Designing a nanobody against a WYL domain

The surface this nanobody covers, on a WYL domain-containing protein from Pseudomonadota, is a patch of strands and loops beside a short helix, mixing charged side chains with hydrophobic ones. The structures here are predictions, and every verdict on binding comes from computing on them, with nothing measured.

Target: MQIITAIENKQLLSLTYKGLHRTVEPHAVGRSSTGNDVLRCYQITGAHTESGHDWNILTVAKIENLALTGQNFMAAQPDYKRGDKGMVTIYAEL

Starting nanobody: QVQLVESGGGLAKPGGSLRLSCVATGTLFSILDMGWYRQAPGKDRELVAEIYSSGKTKYADSVKGRFTISRDDAKNAVYLQMSDLKSEDTAVYYCNIENTRAPPNSVDEYEYWGQGTRVTVSS

In silico complex, binder last:
């Protein structure tokens, strides 16, 4: 629910994933071929293991401390395309 | 295409040991998290252990102190050393690799699963 609303309203999310905090632009949420809900998001802040790898696809059940930041973003990232291939069912997308 | 090949399952007695191996073939990103899951008859698949690209590990409470996960990045392999086996460890064990940094619309998949290797613990 919160993730879908954040996508529809272009709201930035803060979250912790596998112990690493980040702020992300949520772009799509859906169900993977293995039945997990996954979040396609673009990382704005947080720990990076390598520069240039700002796209994330995260298993929703593994997200901790999910919250709205109170900030919005203007548009999808330029290289974003609808119909994420990681999702067999898309609940929401930009 | 990435393929995961699991081995090392079989029959063990309570208190015994087994070592599971999973080797990935194909082209992989260097930013990979690896893990083992299991599914007992009539139950949902559950996490057993994960090892992240950083080397950090996570274990299910039921296996802490008995199982050890490790990885060999040169071989694209993940291992599960199982000791002090119990009947409740009986399950099909699945290798998992997660690429959470896969770009949108790339040919790379978000995650990969092995076919499973059966572990049976009985007296």
């Amino acid at each position: 629910m919160q993730i879908i609303t954040a996508i529809e309203n272009k709201q930035l999310l803060s979250l912790t994933y596998k112990g690493l905090h980040r702020t992300v632009e949520p772009h799509a949420v859906g169900r993977s071929s293995t039945g997990n809900d996954v979040l396609r998001c673009y990382q704005i802040t947080g720990a990076h293991t390598e520069s240039g790898h700002d796209w994330n696809i995260l298993t929703v059940a593994k997200i901790e401390n999910l919250a709205l930041t109170g900030q919005n973003f203007m548009a999808a990232q330029p290289d974003y395309k609808r119909g994420d291939k990681g999702m067999v069912t898309i609940y929401a997308e930009l | 295409q990435v393929q995961l090949v699991e081995s090392g399952g079989g029959l063990a007695k309570p208190g015994g040991s087994l070592r599971l191996s999973c080797v990935a073939t194909g082209t992989l990103f260097s930013i990979l998290d690896m893990g083992w899951y299991r599914q007992a008859p009539g139950k949902d698949r559950e996490l057993v252990a994960e090892i992240y690209s950083s080397g950090k590990t996570k274990y299910a409470d039921s296996v802490k102190g008995r199982f050890t996960i490790s990885r060999d990045d040169a071989k694209n392999a993940v291992y599960l050393q199982m000791s002090d086996l119990k009947s409740e460890d009986t399950a099909v064990y699945y290798c998992n690799i997660e690429n959470t940094r896969a770009p949108p619309n790339s040919v790379d998949e978000y995650e990969y699963w092995g076919q499973g290797t059966r572990v049976t613990v009985s007296s």

Numbering runs sequentially along each chain, without an antibody scheme. At the start, the binder's CDR1 and CDR2 meet target Lys18 and Lys62, while CDR3 reaches across to Arg40, Trp55 and Ile57. Each variant is built on the working design, the best so far, and compared with it.

1. What happens with D33I in CDR1, plus A102S, S106L and Y110F in CDR3? Result: predicted affinity falls sharply. Binder Asp33 forms a salt bridge with target Lys18, which isoleucine cannot do. The variant has no reliable pose, however, and the blame could lie with any of its mutations.

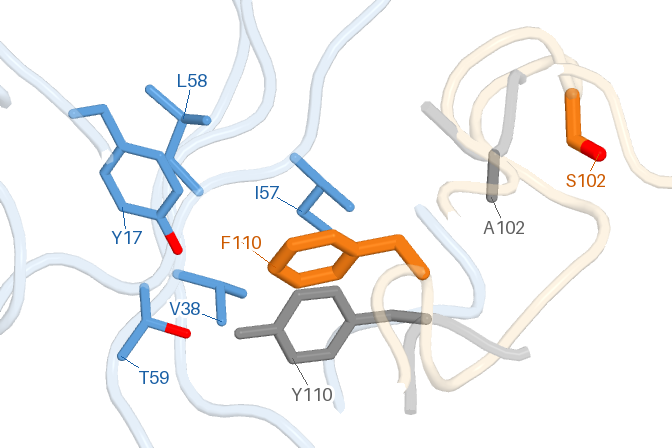
Y110F and A102S near target Val38 and Ile57, with old side chains gray, new ones orange and target residues blue. These views use one predicted model apiece and draw its polar contacts as dashes; only those that persist from model to model count as bonds in the text.

2. How do S30N, D33Q, E50F and R101S fare together? Result: the variant is expected to be a much weaker binder. It removes the charges that pair binder Asp33 with target Lys18 and binder Glu50 with target Lys62, along with binder Arg101's hydrogen bonding. The new contacts cannot be modelled with confidence.

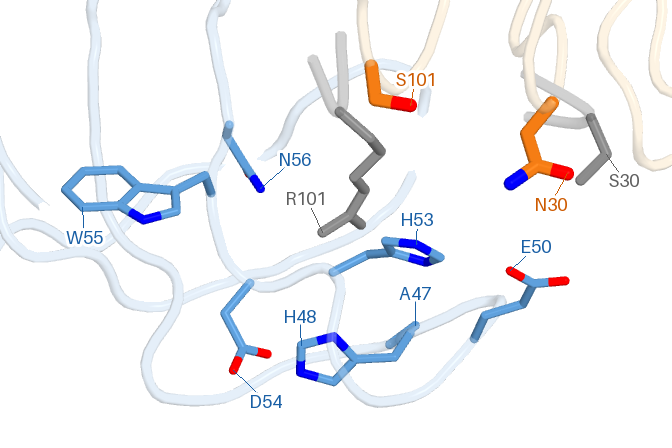
R101S and S30N, laid onto the earlier design's pose, with target His48, His53 and Trp55.

3. What about D33N alone? Result: the mutation is computed to be unfavorable. Asparagine keeps roughly the shape of aspartate but lacks its charge, and the pose becomes uncertain. This suggests that target Lys18 needs a negative partner at this CDR1 position.

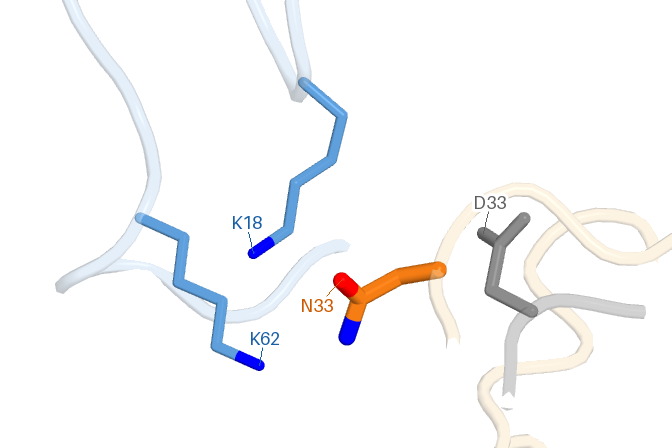
D33N beside target Lys18 and Lys62.

4. What do S30G, Y52F, E98L and N99D do? Result: predicted affinity falls steeply. Binder Glu98, in CDR3, pairs with target Lys18 and Lys62, so a leucine could leave their charges poorly compensated. That is plausible but untested, since the mutations arrive together and yield no dependable pose.

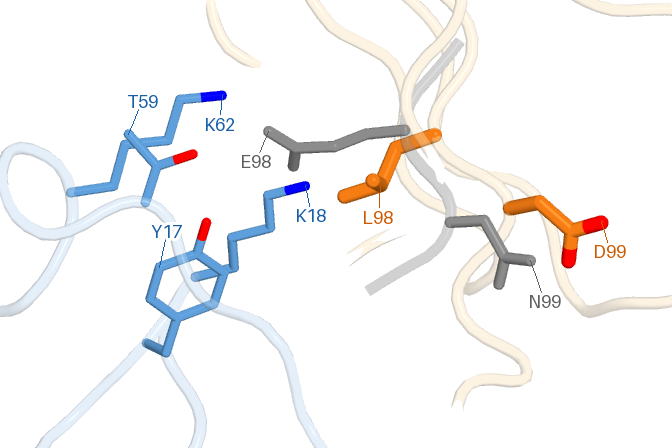
E98L and N99D, laid onto the earlier design's pose, near target Lys18 and Lys62.

5. How does the binder respond to Y52F, R101N, A102Y and E111G? Result: it is expected to bind more weakly. Each position touches the target beforehand: Tyr52 at Lys18, Arg101 at Gln43 and His53, the Ala102 backbone at Arg40, and Glu111 at Thr34. Afterward the placement is too uncertain to tell which change matters.

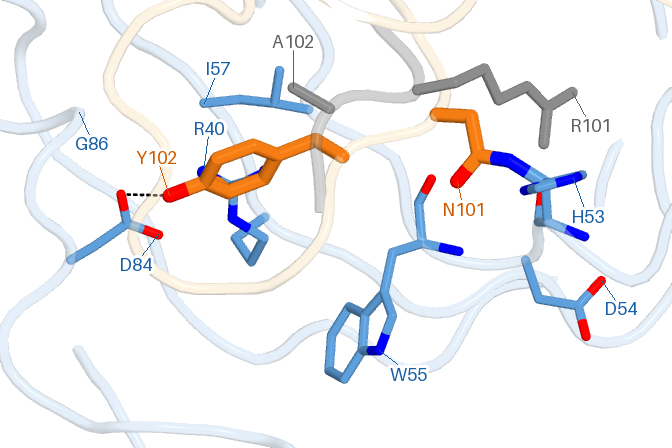
R101N and A102Y near target Arg40, His53 and Trp55.

6. What does T57I do in CDR2? Result: predicted affinity rises, and this variant becomes the working design. Neither threonine nor isoleucine keeps steady contact with the target. Binder Arg101 gains packing against target His53, but the contacts offer no direct explanation for the improvement.

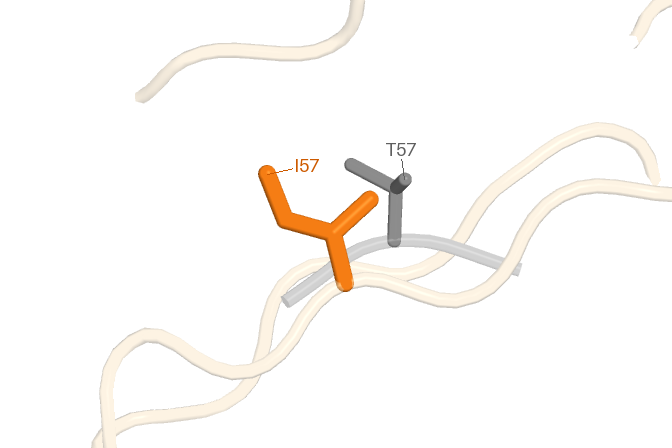
T57I, with no target residue close enough to draw.

7. What follows from E98Q and E111L in CDR3? Result: the pair is computed to be strongly unfavorable. In the working design, Glu98 pairs with target Lys18 and Lys62, and Glu111 hydrogen-bonds to target Thr34 and Asn36. Glutamine gives up the charge and leucine the polar group; either loss might explain why no convincing pose emerges.

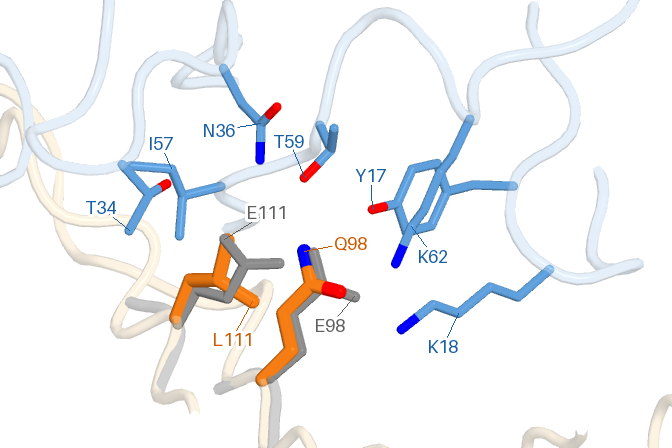
E98Q and E111L, laid onto the earlier design's pose, near target Lys18, Thr34 and Lys62.

8. How about Y52R, S53L, R101S and D108Y? Result: a large fall in predicted affinity. Arginine replaces a binder tyrosine resting against target Lys18, inviting repulsion, and serine probably cannot match Arg101's reach to target Gln43 and His48. With the pose unresolved, both explanations remain guesses.

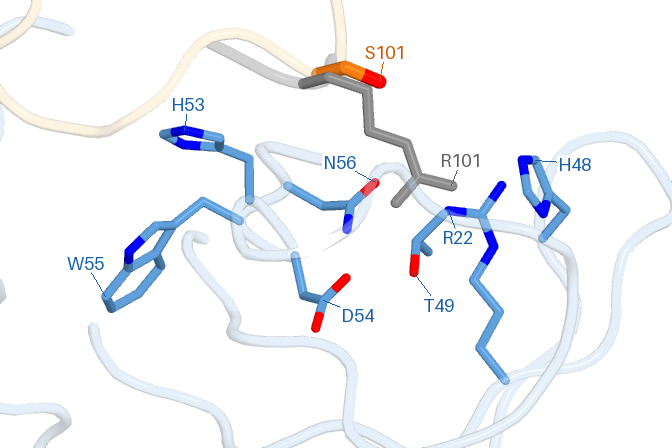
R101S near target Arg22, His48 and His53.

9. What does Y110F do by itself? Result: the variant is expected to be a weaker binder. The CDR3 ring still lies against target Ser32, Val38 and Ile57, but its hydrogen bond to Ser32 disappears. The hydroxyl therefore seems to contribute something beyond the ring's packing.

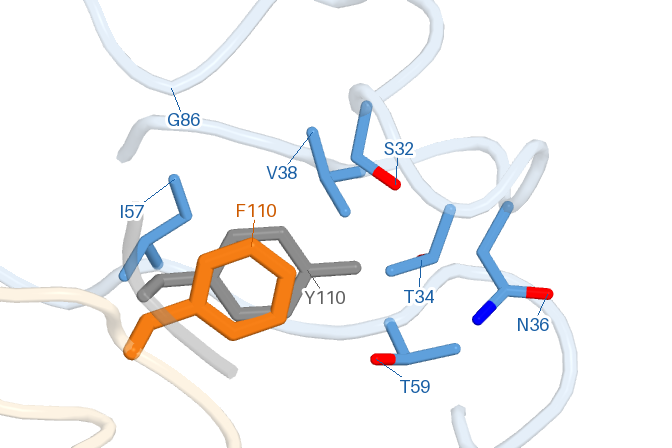
Y110F beside target Ser32, Val38 and Ile57.

10. And Y110F combined with S54F, K56G and T100D? Result: the set is computed to be favorable, and all of it enters the working design. Binder Asp100 keeps threonine's backbone pairing with target Ile57 and adds a salt bridge to Lys18, while binder Phe110 trades the Ser32 hydrogen bond for packing on Gly86. In CDR2, Gly56 gives up lysine's contact with target Leu20, and Phe54 has no steady partner. The added acid is an appealing explanation, but it is not isolated here.

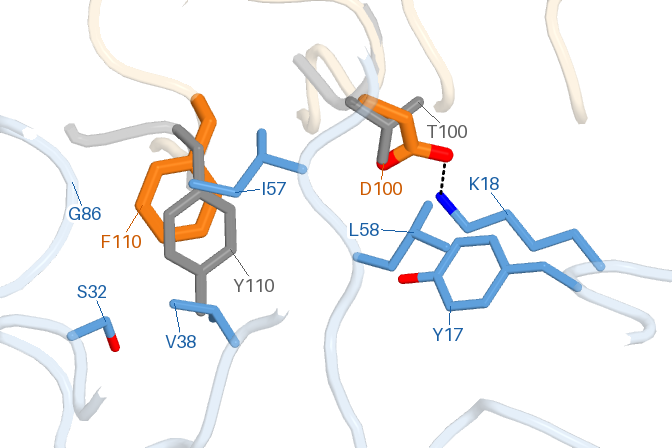
Y110F and T100D near target Lys18, Val38 and Ile57.

11. What happens when R101D reverses a CDR3 charge? Result: predicted affinity falls. Binder Arg101 sits near the like-charged target Arg22, but also hydrogen-bonds to Gln43 and the His53 backbone. The shorter aspartate only grazes target Trp55 and Asn56, so arginine's reach and bonding apparently outweigh any repulsion.

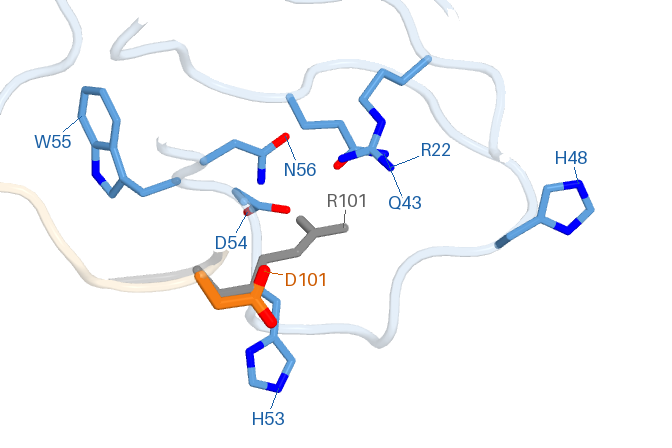
R101D with target Arg22, Gln43 and His53.

12. Does the longer side chain of D100E matter? Result: the change is computed to be unfavorable. Glutamate retains the bonds to target Lys18 and Ile57, and even adds packing on Tyr17 and a salt bridge to Arg22. Meanwhile binder Arg101 loses its hydrogen bond to target Gln43, hinting that the extra length disturbs the loop.

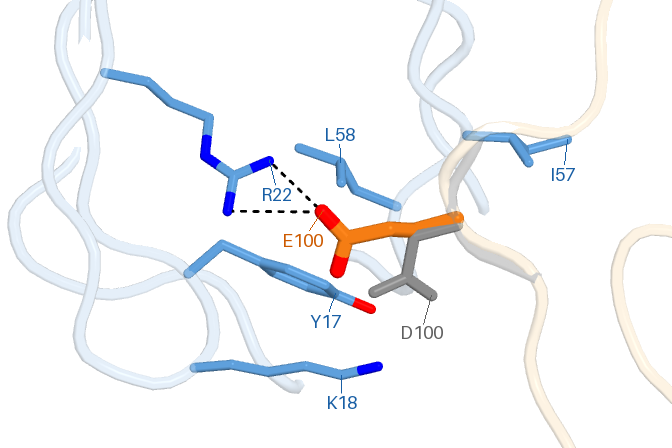
D100E near target Tyr17, Lys18 and Arg22.

13. How does D33Q fare alone? Result: a much weaker binder is expected. Glutamine still leans on target Lys18 but forms no salt bridge, and the framework's Tyr37 loses its hydrogen bond to target Lys62. As with asparagine, the missing charge is the likely cause, even with binder Asp100 now present.

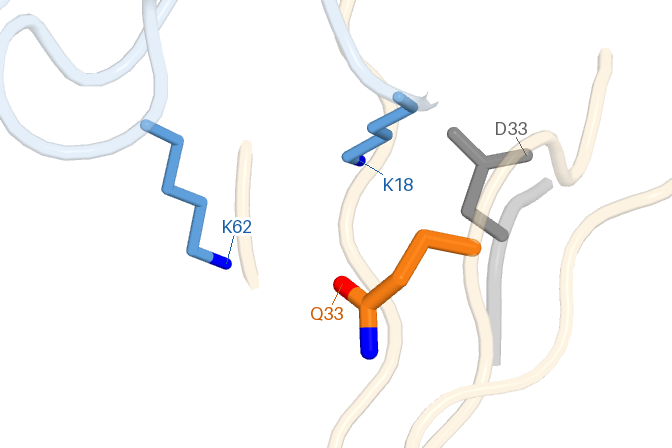
D33Q beside target Lys18 and Lys62.

14. What does F54S, a return to serine in CDR2, do? Result: predicted affinity falls. Phenylalanine has no steady target contact in the working design, and serine only brushes target Leu20. Elsewhere, binder Asp100 loses its salt bridge to target Lys18, so the ring may help indirectly, though the contacts do not show how.

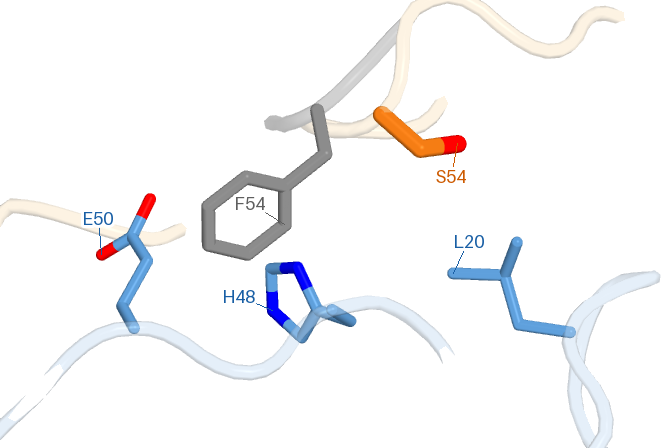
F54S near target Leu20 and His48.

15. What comes of D108E with F110Y? Result: predicted affinity rises, and both mutations join the working design. Binder Tyr110 hydrogen-bonds to target Arg40 and Asp84 and packs along Ile57 and the Asp84 to Gly86 loop, leaving Ser32 and Val38. The backbones of binder Ser106 and Glu108 gain hydrogen bonds to target Lys85, where Asp108 had no steady contact. The benefit of the hydroxyl fits variant 9, but the credit here cannot be divided.

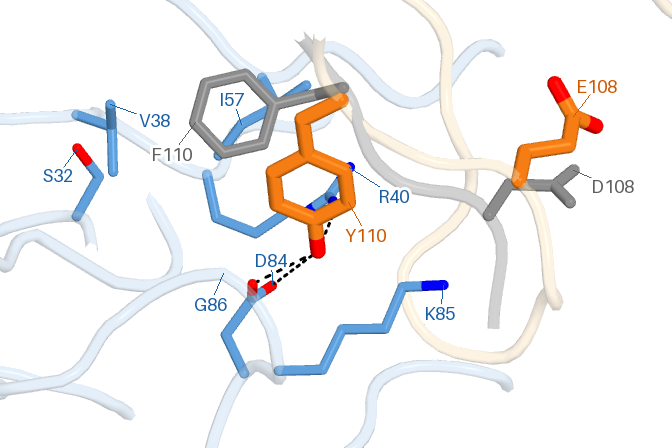
F110Y and D108E near target Arg40, Asp84 and Lys85.

16. What is the effect of D33R and N99S? Result: they are computed to be highly unfavorable, with no trustworthy pose. Binder Asn99 makes only glancing contact with target Ile57, whereas D33R replaces the partner of target Lys18 with a like charge. The earlier mutations at position 33 make that reversal the likelier cause.

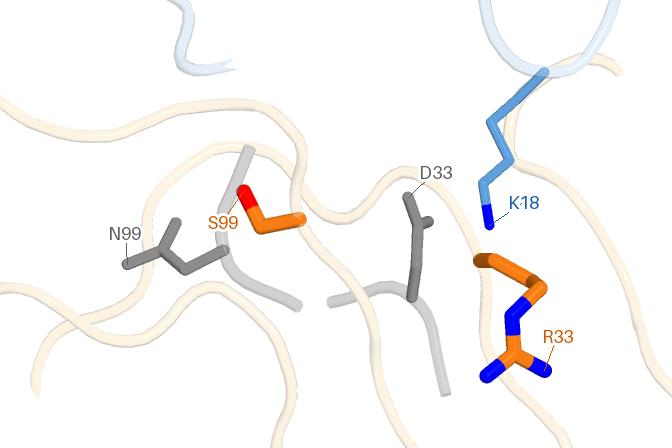
D33R and N99S with target Lys18.

17. How do E50Q, F54V, P104M and Y110P fare? Result: predicted affinity falls a long way. In the working design, Glu50 pairs with target Lys62, Phe54 now rests on His48, Pro104 lies against Arg40 and Trp55, and Tyr110 bonds to Arg40 and Asp84. All these side chains change at once, and the uncertain pose singles out none.

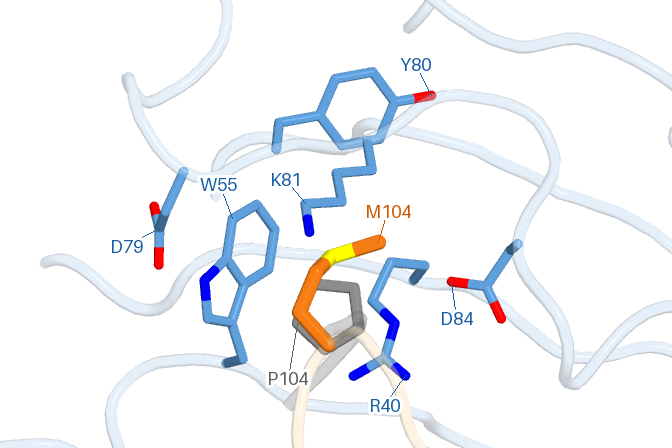
P104M near target Arg40 and Trp55.

The best design overall is variant 15, which carries S54F, K56G, T57I, T100D and D108E, with the original Tyr110 restored. Its interface is confidently modelled, and it is expected to be a much stronger binder than the start.

Final nanobody: QVQLVESGGGLAKPGGSLRLSCVATGTLFSILDMGWYRQAPGKDRELVAEIYSFGGIKYADSVKGRFTISRDDAKNAVYLQMSDLKSEDTAVYYCNIENDRAPPNSVEEYEYWGQGTRVTVSS

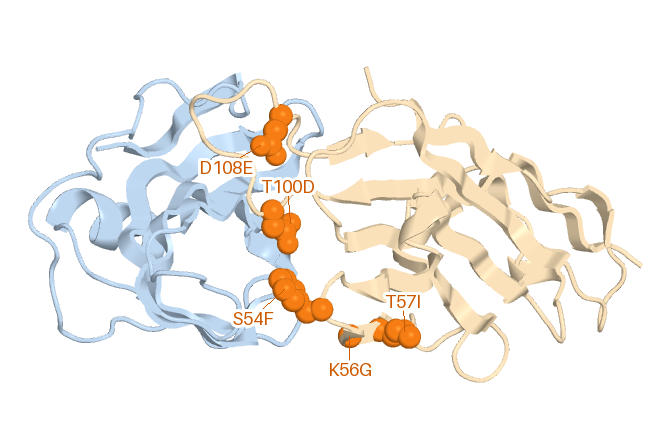
The final complex, with the target pale blue, the binder pale orange and side chains that differ from the start as orange spheres.

So what does this target want? The predictions favor acidic side chains around its Lys18 and Lys62, supplied by binder Asp33, Glu50, Glu98 and Asp100. The evidence is clearest for Asp33, and position 100 does better with aspartate than glutamate. Glu50 and Glu98 are only changed alongside other residues, so their individual importance is inferred.

Along CDR3, the predictions favor arginine at 101, reaching target Gln43 and His48, and tyrosine at 110, offering both a ring and a hydroxyl. The best model also has binder Pro104 against target Arg40 and Trp55, and backbone bonds to target Ile57 and Lys85. In CDR2, Phe54 and Ile57 are preferred for less obvious reasons. The changes to avoid are neutralizing or reversing the acids facing the lysines, shortening Arg101, and removing Tyr110's hydroxyl.